# Binding the surface of a Spirochaetales exonuclease domain

The surface covered by the binder was a patchwork of short helical stretches, a strand and several loops, with exposed aromatic rings lying among acidic and basic side chains. It belonged to an exonuclease domain-containing protein from Spirochaetales, of which the sequence here may be a single domain. All structures and outcomes described below were computed, and none came from an experiment.

Target sequence: MKKSYCAIDFETGCYESASACAVGAARIRKGVVSEKFYSLIKPPAEMPILPRFTSLHGIDMEEVSEAPTFAELWPELSDFIGSDILLAHNAPFDKGVLQSVLEFYGLDYHAYTFECTVRLSRNRWPHLQNHKLNTLCQHLGIELNHHEALSDAMACAQIFLEAARV

Starting design, an 89-residue minibinder: QRPSTREETRRSLRRTFQILFKNGDEFEKDDVFEALRQMLERHGLPQRLEKLREALDQYFGNDLIREDELRRFQRFLERDENFREVIIN

This is the structural model for those sequences.
Amino acid sequence: MKKSYCAIDFETGCYESASACAVGAARIRKGVVSEKFYSLIKPPAEMPILPRFTSLHGIDMEEVSEAPTFAELWPELSDFIGSDILLAHNAPFDKGVLQSVLEFYGLDYHAYTFECTVRLSRNRWPHLQNHKLNTLCQHLGIELNHHEALSDAMACAQIFLEAARV
Amino acid sequence: QRPSTREETRRSLRRTFQILFKNGDEFEKDDVFEALRQMLERHGLPQRLEKLREALDQYFGNDLIREDELRRFQRFLERDENFREVIIN
């Protein structure tokens, strides 16, 4: 059985999991990132982006005003994921976001398999002071623009590939 | 606003903490309160806000909370007896 992987990262706009306002994804084939996906997302009207979230990721309501809703984006994103195993750095977060937005829009939840690069990196580099994305990127020499969804997804993919390397 | 089940409220509590941890390494006590306040109000539990404030103040002596301390507080709130006492009744 061929295992195919796609790294994914969501940015949220408030303390509701369905408030996704950006997504980045990186498809992994044959040991490299082969394709990338990025979109801003217009969150539900009742879940506006709060200023403290904007200060982290730079996204405000003006920037997402012309962006697709998650429901509009989902056909393209789901085609990009296909049947891949999803990788996320702290996978319970991104799994929760995906489940919440699908539920909010009444979309079918697919039984995606998630693997967590925090857990993989803890096993691979147990000596690091923590396994946050920036710590791992510094250790591995990966360039990171943290809190940008595509950069974070790319970093997640590269961490996974380095963890597999012996 | 329809009443939430216990299980729905537990899931929302867990997801609120997941958002907090995604977006910081150190946390202001008031920001933690605000996130949990919004969760309680979504589930029709604004009457629990004083209990939530009391629990937070009793658990944390300082306004700045380290990540490991906040993870311990999450586990405290998720235990059945504390979930009932602080979150739902």
């Amino acid at each position: 059985m061929k295992k195919s992987y796609c790294a994914i990262d969501f940015e949220t706009g408030c303390y509701e999991s369905a408030s996704a306002c950006a997504v980045g994804a990186a498809r992994i084939r044959k040991g490299v990132v082969s394709e990338k996906f990025y979109s801003l997302i217009k969150p539900p009207a009742e879940m506006p982006i709060l200023p403290r979230f904007t200060s982290l990721h730079g996204i405000d309501m003006e920037e997402v005003s012309e962006a697709p809703t998650f429901a509009e984006l989902w056909p393209e994103l789901s085609d990009f994921i296909g049947s891949d195993i999803l990788l996320a750095h702290n996978a319970p977060f991104d799994k929760g976001v995906l489940q919440s937005v699908l539920e909010f829009y009444g979309l079918d939840y697919h039984a995606y398999t998630f693997e967590c690069t925090v857990r993989l990196s803890r096993n691979r580099w147990p000596h690091l002071q923590n396994h946050k994305l920036n710590t791992l990127c510094q250790h591995l020499g990966i360039e990171l623009n943290h809190h940008e969804a595509l950069s974070d997804a790319m970093a997640c993919a590269q961490i996974f590939l380095e963890a597999a390397r012996v | 606003q329809r009443p939430s089940t216990r299980e729905e409220t537990r899931r929302s509590l867990r997801r609120t903490f997941q958002i907090l941890f995604k977006n910081g390494d150190e946390f202001e006590k008031d920001d933690v309160f605000e996130a949990l306040r919004q969760m309680l109000e979504r589930h029709g539990l604004p009457q629990r806000l004083e209990k939530l404030r009391e629990a937070l103040d009793q658990y944390f002596g300082n306004d700045l909370i380290r990540e490991d301390e906040l993870r311990r507080f999450q586990r405290f709130l998720e235990r059945d007896e504390n979930f009932r006492e602080v979150i739902i009744n």

Most contacts came from the binder's first two helices. Each variant was made from the best design so far, called the reference, and compared with it. All mutations were in the binder.

## 1. R15H + Q38E + E67K

This variant ranked far worse than the starting design. In the reference, the binder's Arg15 hydrogen-bonded to target Gln99 and Ser100, its Gln38 grazed target Tyr15 and Leu50, and its Glu67 formed a salt bridge with target Lys132. The variant could not be placed reliably on the target, and the three mutations could not be judged separately.

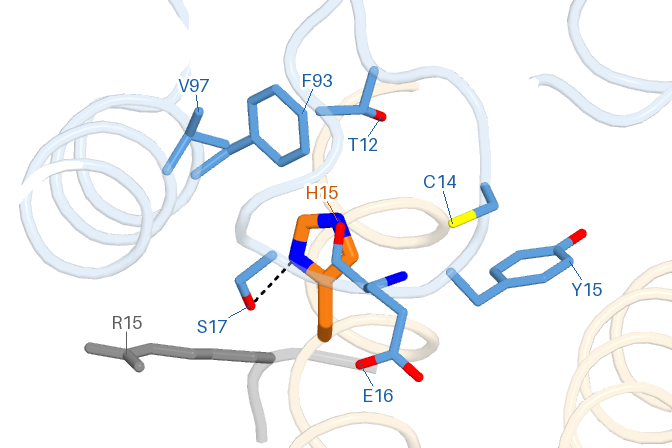
R15H near target Tyr15, Glu16, Ser17 and Phe93, with the old side chain in gray, the new one in orange and target residues in blue. The close-ups each come from a single predicted structure, whose polar contacts are dashed; only those that persist from model to model count as bonds in the text.

## 2. F21Q + A35G + E67S

These mutations together were predicted to be very damaging. Ala35, in helix 2, had rested against target Tyr15, whereas glycine hardly reached it. Ser67 lost the salt bridge to target Lys132, and position 21 made no lasting contact as either residue. Glycine also tends to destabilize helices, but no single cause could be assigned.

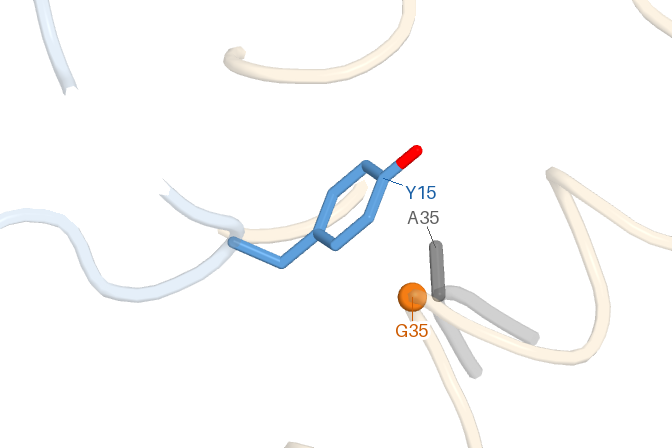
A35G beside target Tyr15.

## 3. I19M

Methionine at position 19 was predicted to weaken binding greatly. Ile19 projected from helix 1 against target Tyr15, Glu16 and Phe53, but the variant yielded no dependable model of the complex. Since both residues are hydrophobic, shape was the likely difficulty: this site may suit a compact, branched side chain better than a long, flexible one.

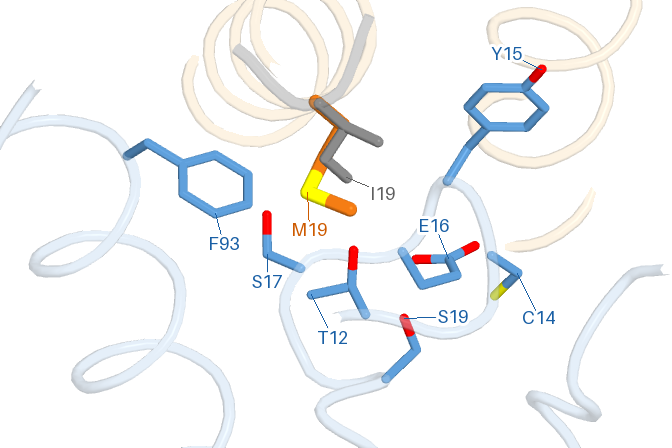
I19M among target Thr12, Cys14, Tyr15, Glu16, Ser17 and Phe93.

## 4. L45R

L45R was predicted to be tolerated, ranking about level with the reference, which was retained. Neither leucine nor arginine at this loop position engaged the target consistently, so the new charge apparently had little to influence.

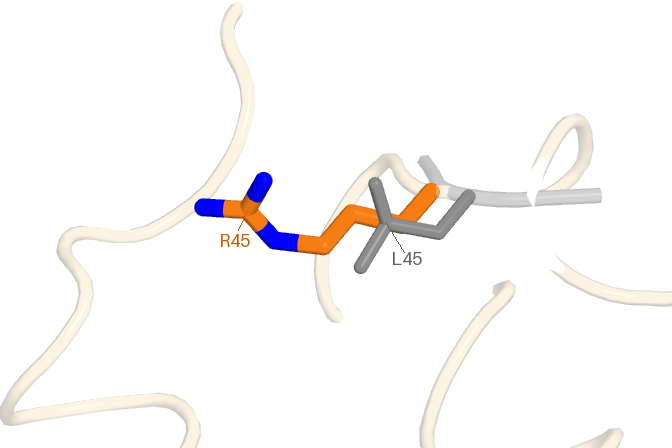
L45R, with no target residue close enough to be drawn.

## 5. Q18V

By the score, Q18V was far inferior. Gln18 in helix 1 lay against target Pro92 and Phe93, while valine kept only the Phe93 contact. The shorter side chain probably could not span both rings, and its added hydrophobicity did not compensate.

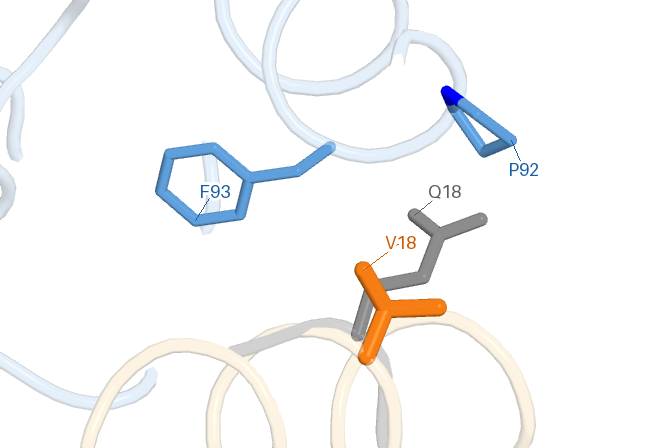
Q18V beside target Pro92 and Phe93.

## 6. D25Q

This mutation was expected to hurt. From a binder loop, Asp25 formed a salt bridge with target Lys132. Glutamine still touched the lysine but offered no opposite charge, which suggested that the electrostatic pairing mattered more than proximity alone.

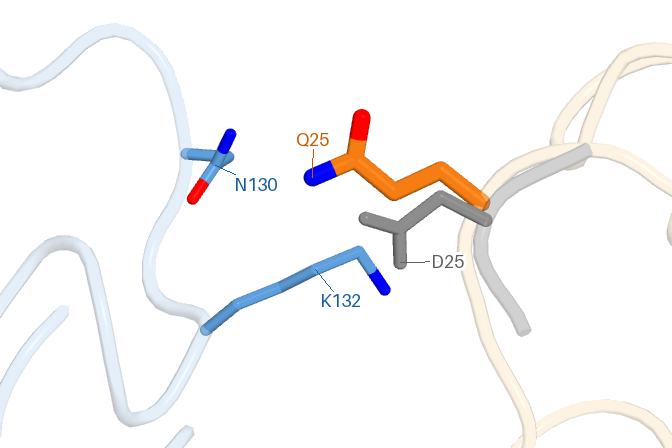
D25Q near target Asn130 and Lys132.

## 7. E67K

Tested alone, E67K ranked far worse. The salt bridge from helix 4 to target Lys132 disappeared, and Lys67 found no stable partner. Elsewhere, the binder's Arg15 gained contact with target Ser17 and its Asn23 lost contact with target Phe53. Repulsion between the two lysines was a plausible cause, and this mutation could have been enough to account for the first variant's result.

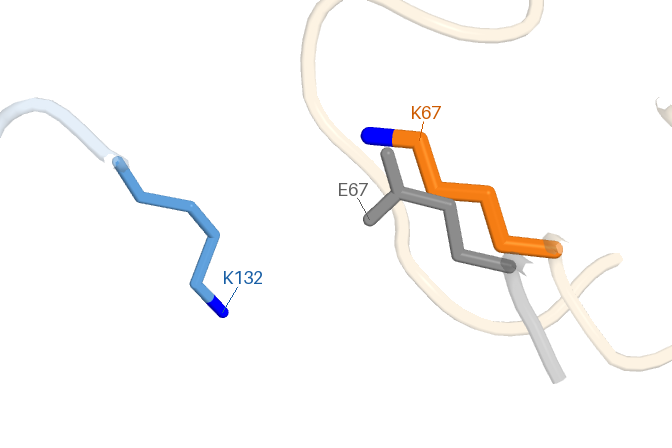
E67K near target Lys132.

## 8. F21M

F21M was predicted to weaken binding. Neither side chain at this helix 1 position made persistent contact with the target, although the binder's Asn23 again lost its contact with target Phe53. Phe21 may have supported the binder's own fold, but the contacts did not settle the question.

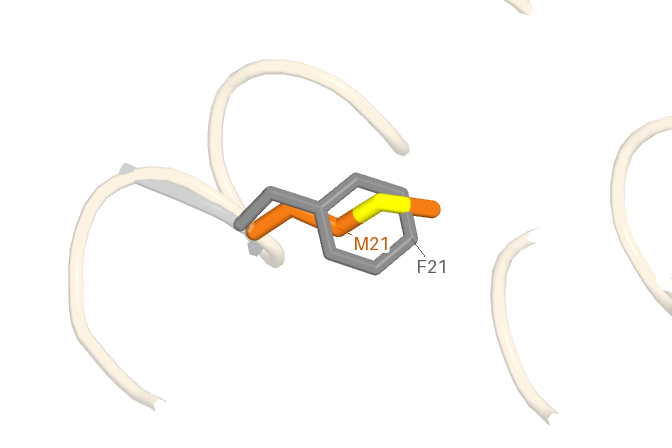
F21M, with no target residue near enough to appear.

## 9. Q18R

Arginine at position 18 ranked worse than glutamine. It lay against the same target residues, Pro92 and Phe93, so the contacts did not explain the decline. One possibility was that a positive charge sat poorly against this largely nonpolar patch.

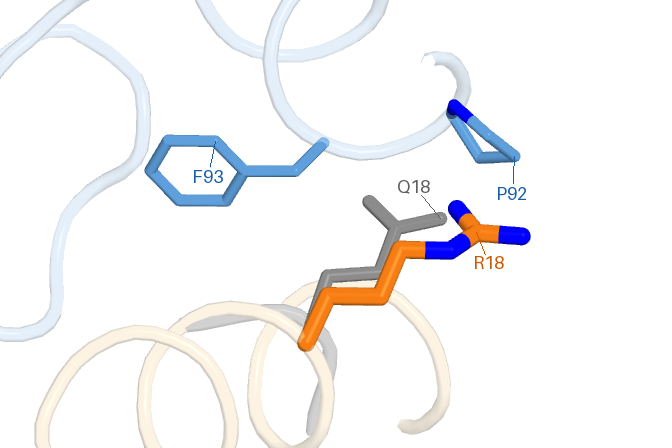
Q18R beside target Pro92 and Phe93.

## 10. N23L

N23L was predicted to strengthen binding and became the new reference. Asn23, in helix 1, had touched target Phe53 and Leu56. Leucine instead nestled against target Tyr15, Arg52 and Phe53, with a backbone hydrogen bond to Arg52. A nonpolar side chain presumably suited the two aromatic rings better than an amide did. The gain came despite the loss of a salt bridge between binder Lys22 and target Asp9.

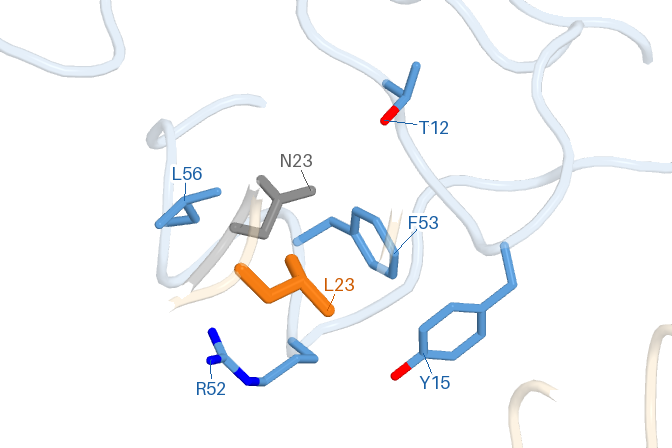
N23L among target Thr12, Tyr15, Arg52, Phe53 and Leu56.

## 11. I19V + F27V + E34V

This combination was superior by the score, and all three mutations were carried forward with N23L. Val19 kept the contacts with target Tyr15 and Phe53 but no longer touched Glu16. In helix 2, Val34 reached target Tyr15, which Glu34 had not engaged. Position 27, in a strand, stayed out of the interface.

New polar links also appeared: a salt bridge from binder Arg15 to target Glu103, and hydrogen bonds from binder Gln18 to target Asn90 and from binder Asp31 to target Tyr15. The binder may have seated more closely, although no one mutation could be credited.

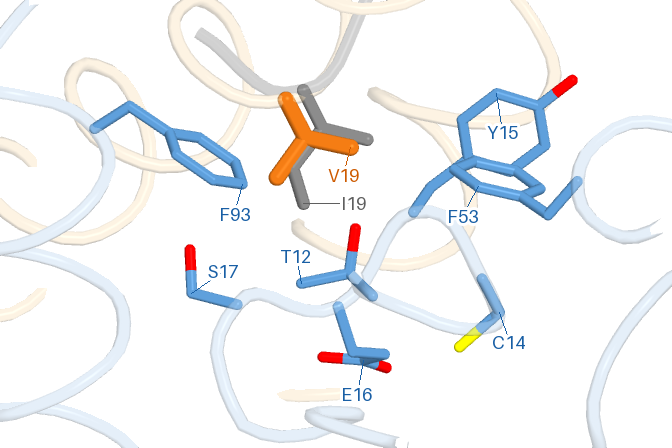
I19V among target Cys14, Tyr15, Glu16, Ser17, Phe53 and Phe93.

## 12. L23D

Aspartate at position 23 was predicted to be severely damaging. It gave up leucine's contacts with target Tyr15, Arg52 and Phe53 and touched His147 instead. Binder Lys22 and Gln38 gained hydrogen bonds to the target backbone at Phe10 and Tyr15, respectively, and binder Asp31 lay against target Arg52. However, binder Gln18 lost its bond to target Asn90, and binder Glu67 its bridge to target Lys132. The order of leucine, then asparagine, then aspartate suggested a site that preferred nonpolar character, despite the arginine nearby.

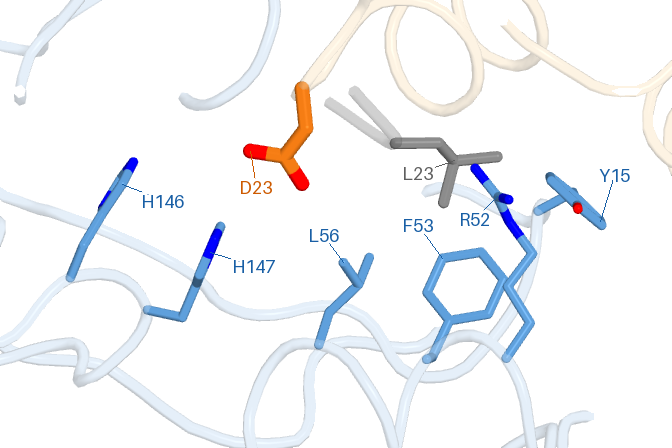
L23D near target Tyr15, Arg52, Phe53, Leu56 and His147.

## 13. R42Y

R42Y ranked worse than the reference. Arg42 in helix 2 formed a salt bridge with target Glu16, which tyrosine only brushed. A neutral ring was apparently a poor substitute for a long cationic side chain facing a carboxylate.

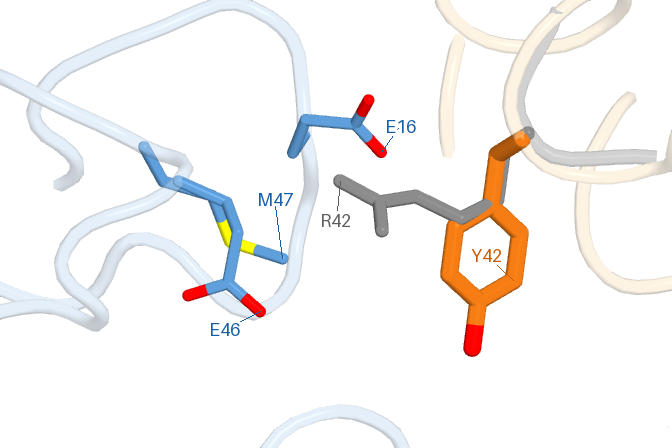
R42Y near target Glu16, Glu46 and Met47.

## 14. D31A

This mutation was expected to make little difference, and the reference kept Asp31. The aspartate, in helix 2, hydrogen-bonded to target Tyr15 and paired with target Arg52. Alanine lost both interactions but rested against Tyr15, while binder Glu28 took up a salt bridge with Arg52. That replacement may have cushioned the loss.

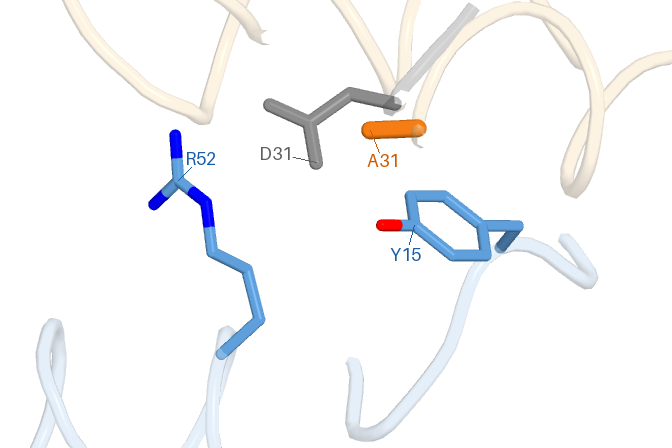
D31A beside target Tyr15 and Arg52.

## 15. Q38M

Q38M was predicted to be advantageous and joined the reference. Gln38 in helix 2 had contacted only target Tyr15, whereas methionine lay along Cys14, Tyr15 and Glu16. Binder Asp31 also came to rest against Tyr15. A flexible, nonpolar chain probably conformed to this target loop without the cost of burying an amide.

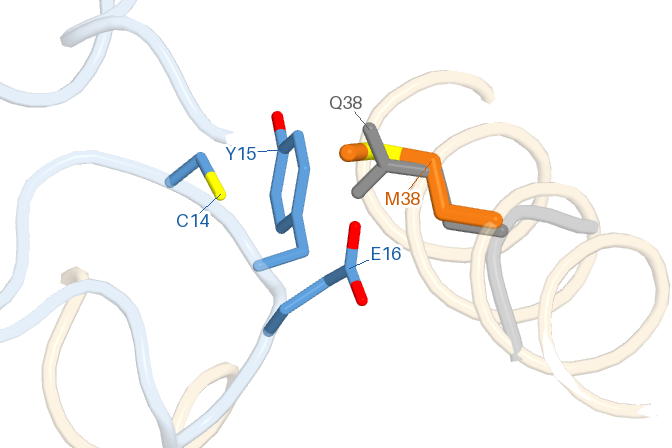
Q38M beside target Cys14, Tyr15 and Glu16.

## 16. E67A

Alanine at position 67 was predicted to be tolerated, though without a gain, so Glu67 remained. The salt bridge to target Lys132 vanished and nothing replaced it. Although the reference had changed since E67K, the contrast suggested that introducing a positive charge, more than losing the bridge, had caused that earlier decline.

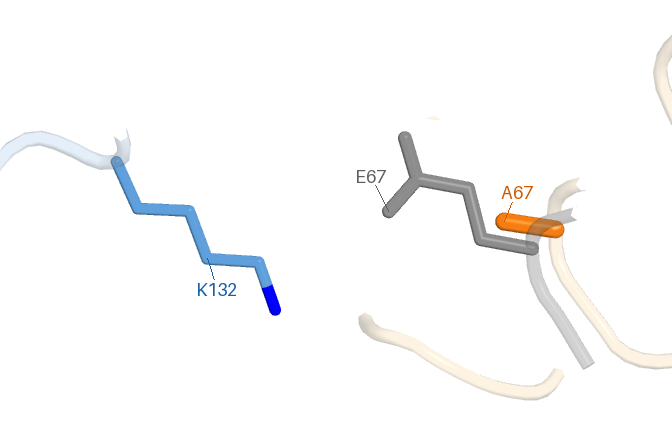
E67A near target Lys132.

## 17. K22N + A35D + M38R

This variant was far inferior by the score. In the reference, binder Lys22 lay against target Phe93, Ala35 against target Tyr15, and Met38 along the target loop from Cys14 to Glu16. No trustworthy bound arrangement emerged for the variant. Placing two charges in the nonpolar cluster around Tyr15 was a plausible cause, but a contribution from K22N could not be excluded.

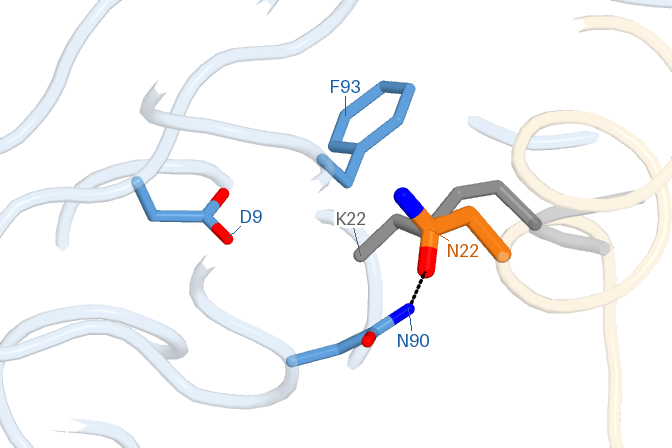
K22N near target Asp9, Asn90 and Phe93.

## 18. Q18W

Q18W ranked about the same as the reference and was not adopted. Tryptophan covered target Asn90, Pro92 and Phe93 but lacked glutamine's hydrogen bond to Asn90. Binder Arg15 also exchanged its hydrogen bond to target Ser100 for simple contact. The broad ring may have offset these polar losses. Like glutamine, it was uncharged and reached both Pro92 and Phe93.

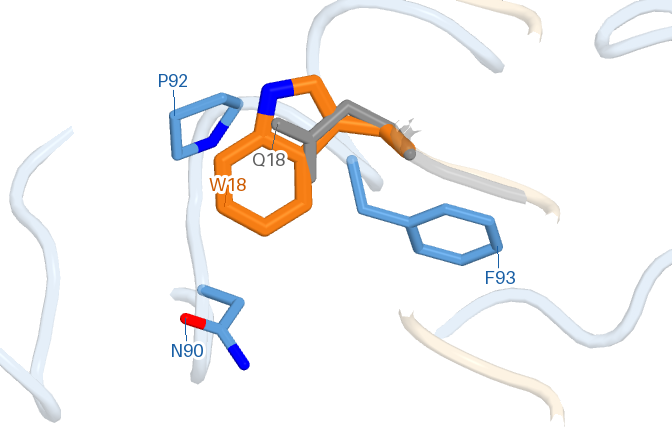
Q18W beside target Asn90, Pro92 and Phe93.

## The final design

The best design was variant 15, which carried I19V + N23L + F27V + E34V + Q38M. It ranked far better than the starting design, and its interface was modelled with confidence.

Final sequence: QRPSTREETRRSLRRTFQVLFKLGDEVEKDDVFVALRMMLERHGLPQRLEKLREALDQYFGNDLIREDELRRFQRFLERDENFREVIIN

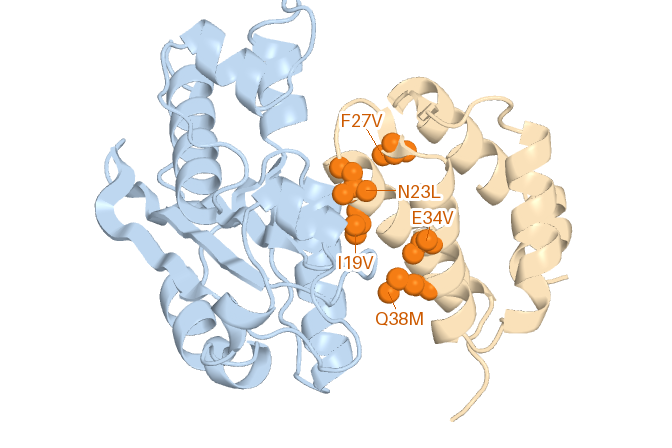
The final complex, with the target in pale blue, the binder in pale orange and the side chains that differ from the start as orange spheres.

## What the target wanted from a binder

The predictions favored a nonpolar cluster around target Tyr15, formed by binder Val19, Leu20, Leu23, Val34, Ala35 and Met38, with Val19 and Leu23 also reaching target Phe53. The clearest individual gains came from leucine at 23 and methionine at 38. Position 19 appeared to suit a compact, branched residue. Against target Pro92 and Phe93, position 18 did best with a long or broad uncharged side chain, glutamine or tryptophan.

Around this core, the predictions favored complementary charges: binder Asp25 facing target Lys132, and binder Arg42 facing target Glu16. Binder Arg15 linked target Gln99, Ser100 and Glu103, although it was never mutated alone. The salt bridges of binder Asp31 and Glu67 were each dispensable.

The binder changes to avoid, on these predictions, were methionine at 19, aspartate at 23, valine or arginine at 18, lysine at 67, and loss of the charge at 25 or 42. Phe21 was also best left in place, even though it made no lasting contact with the target.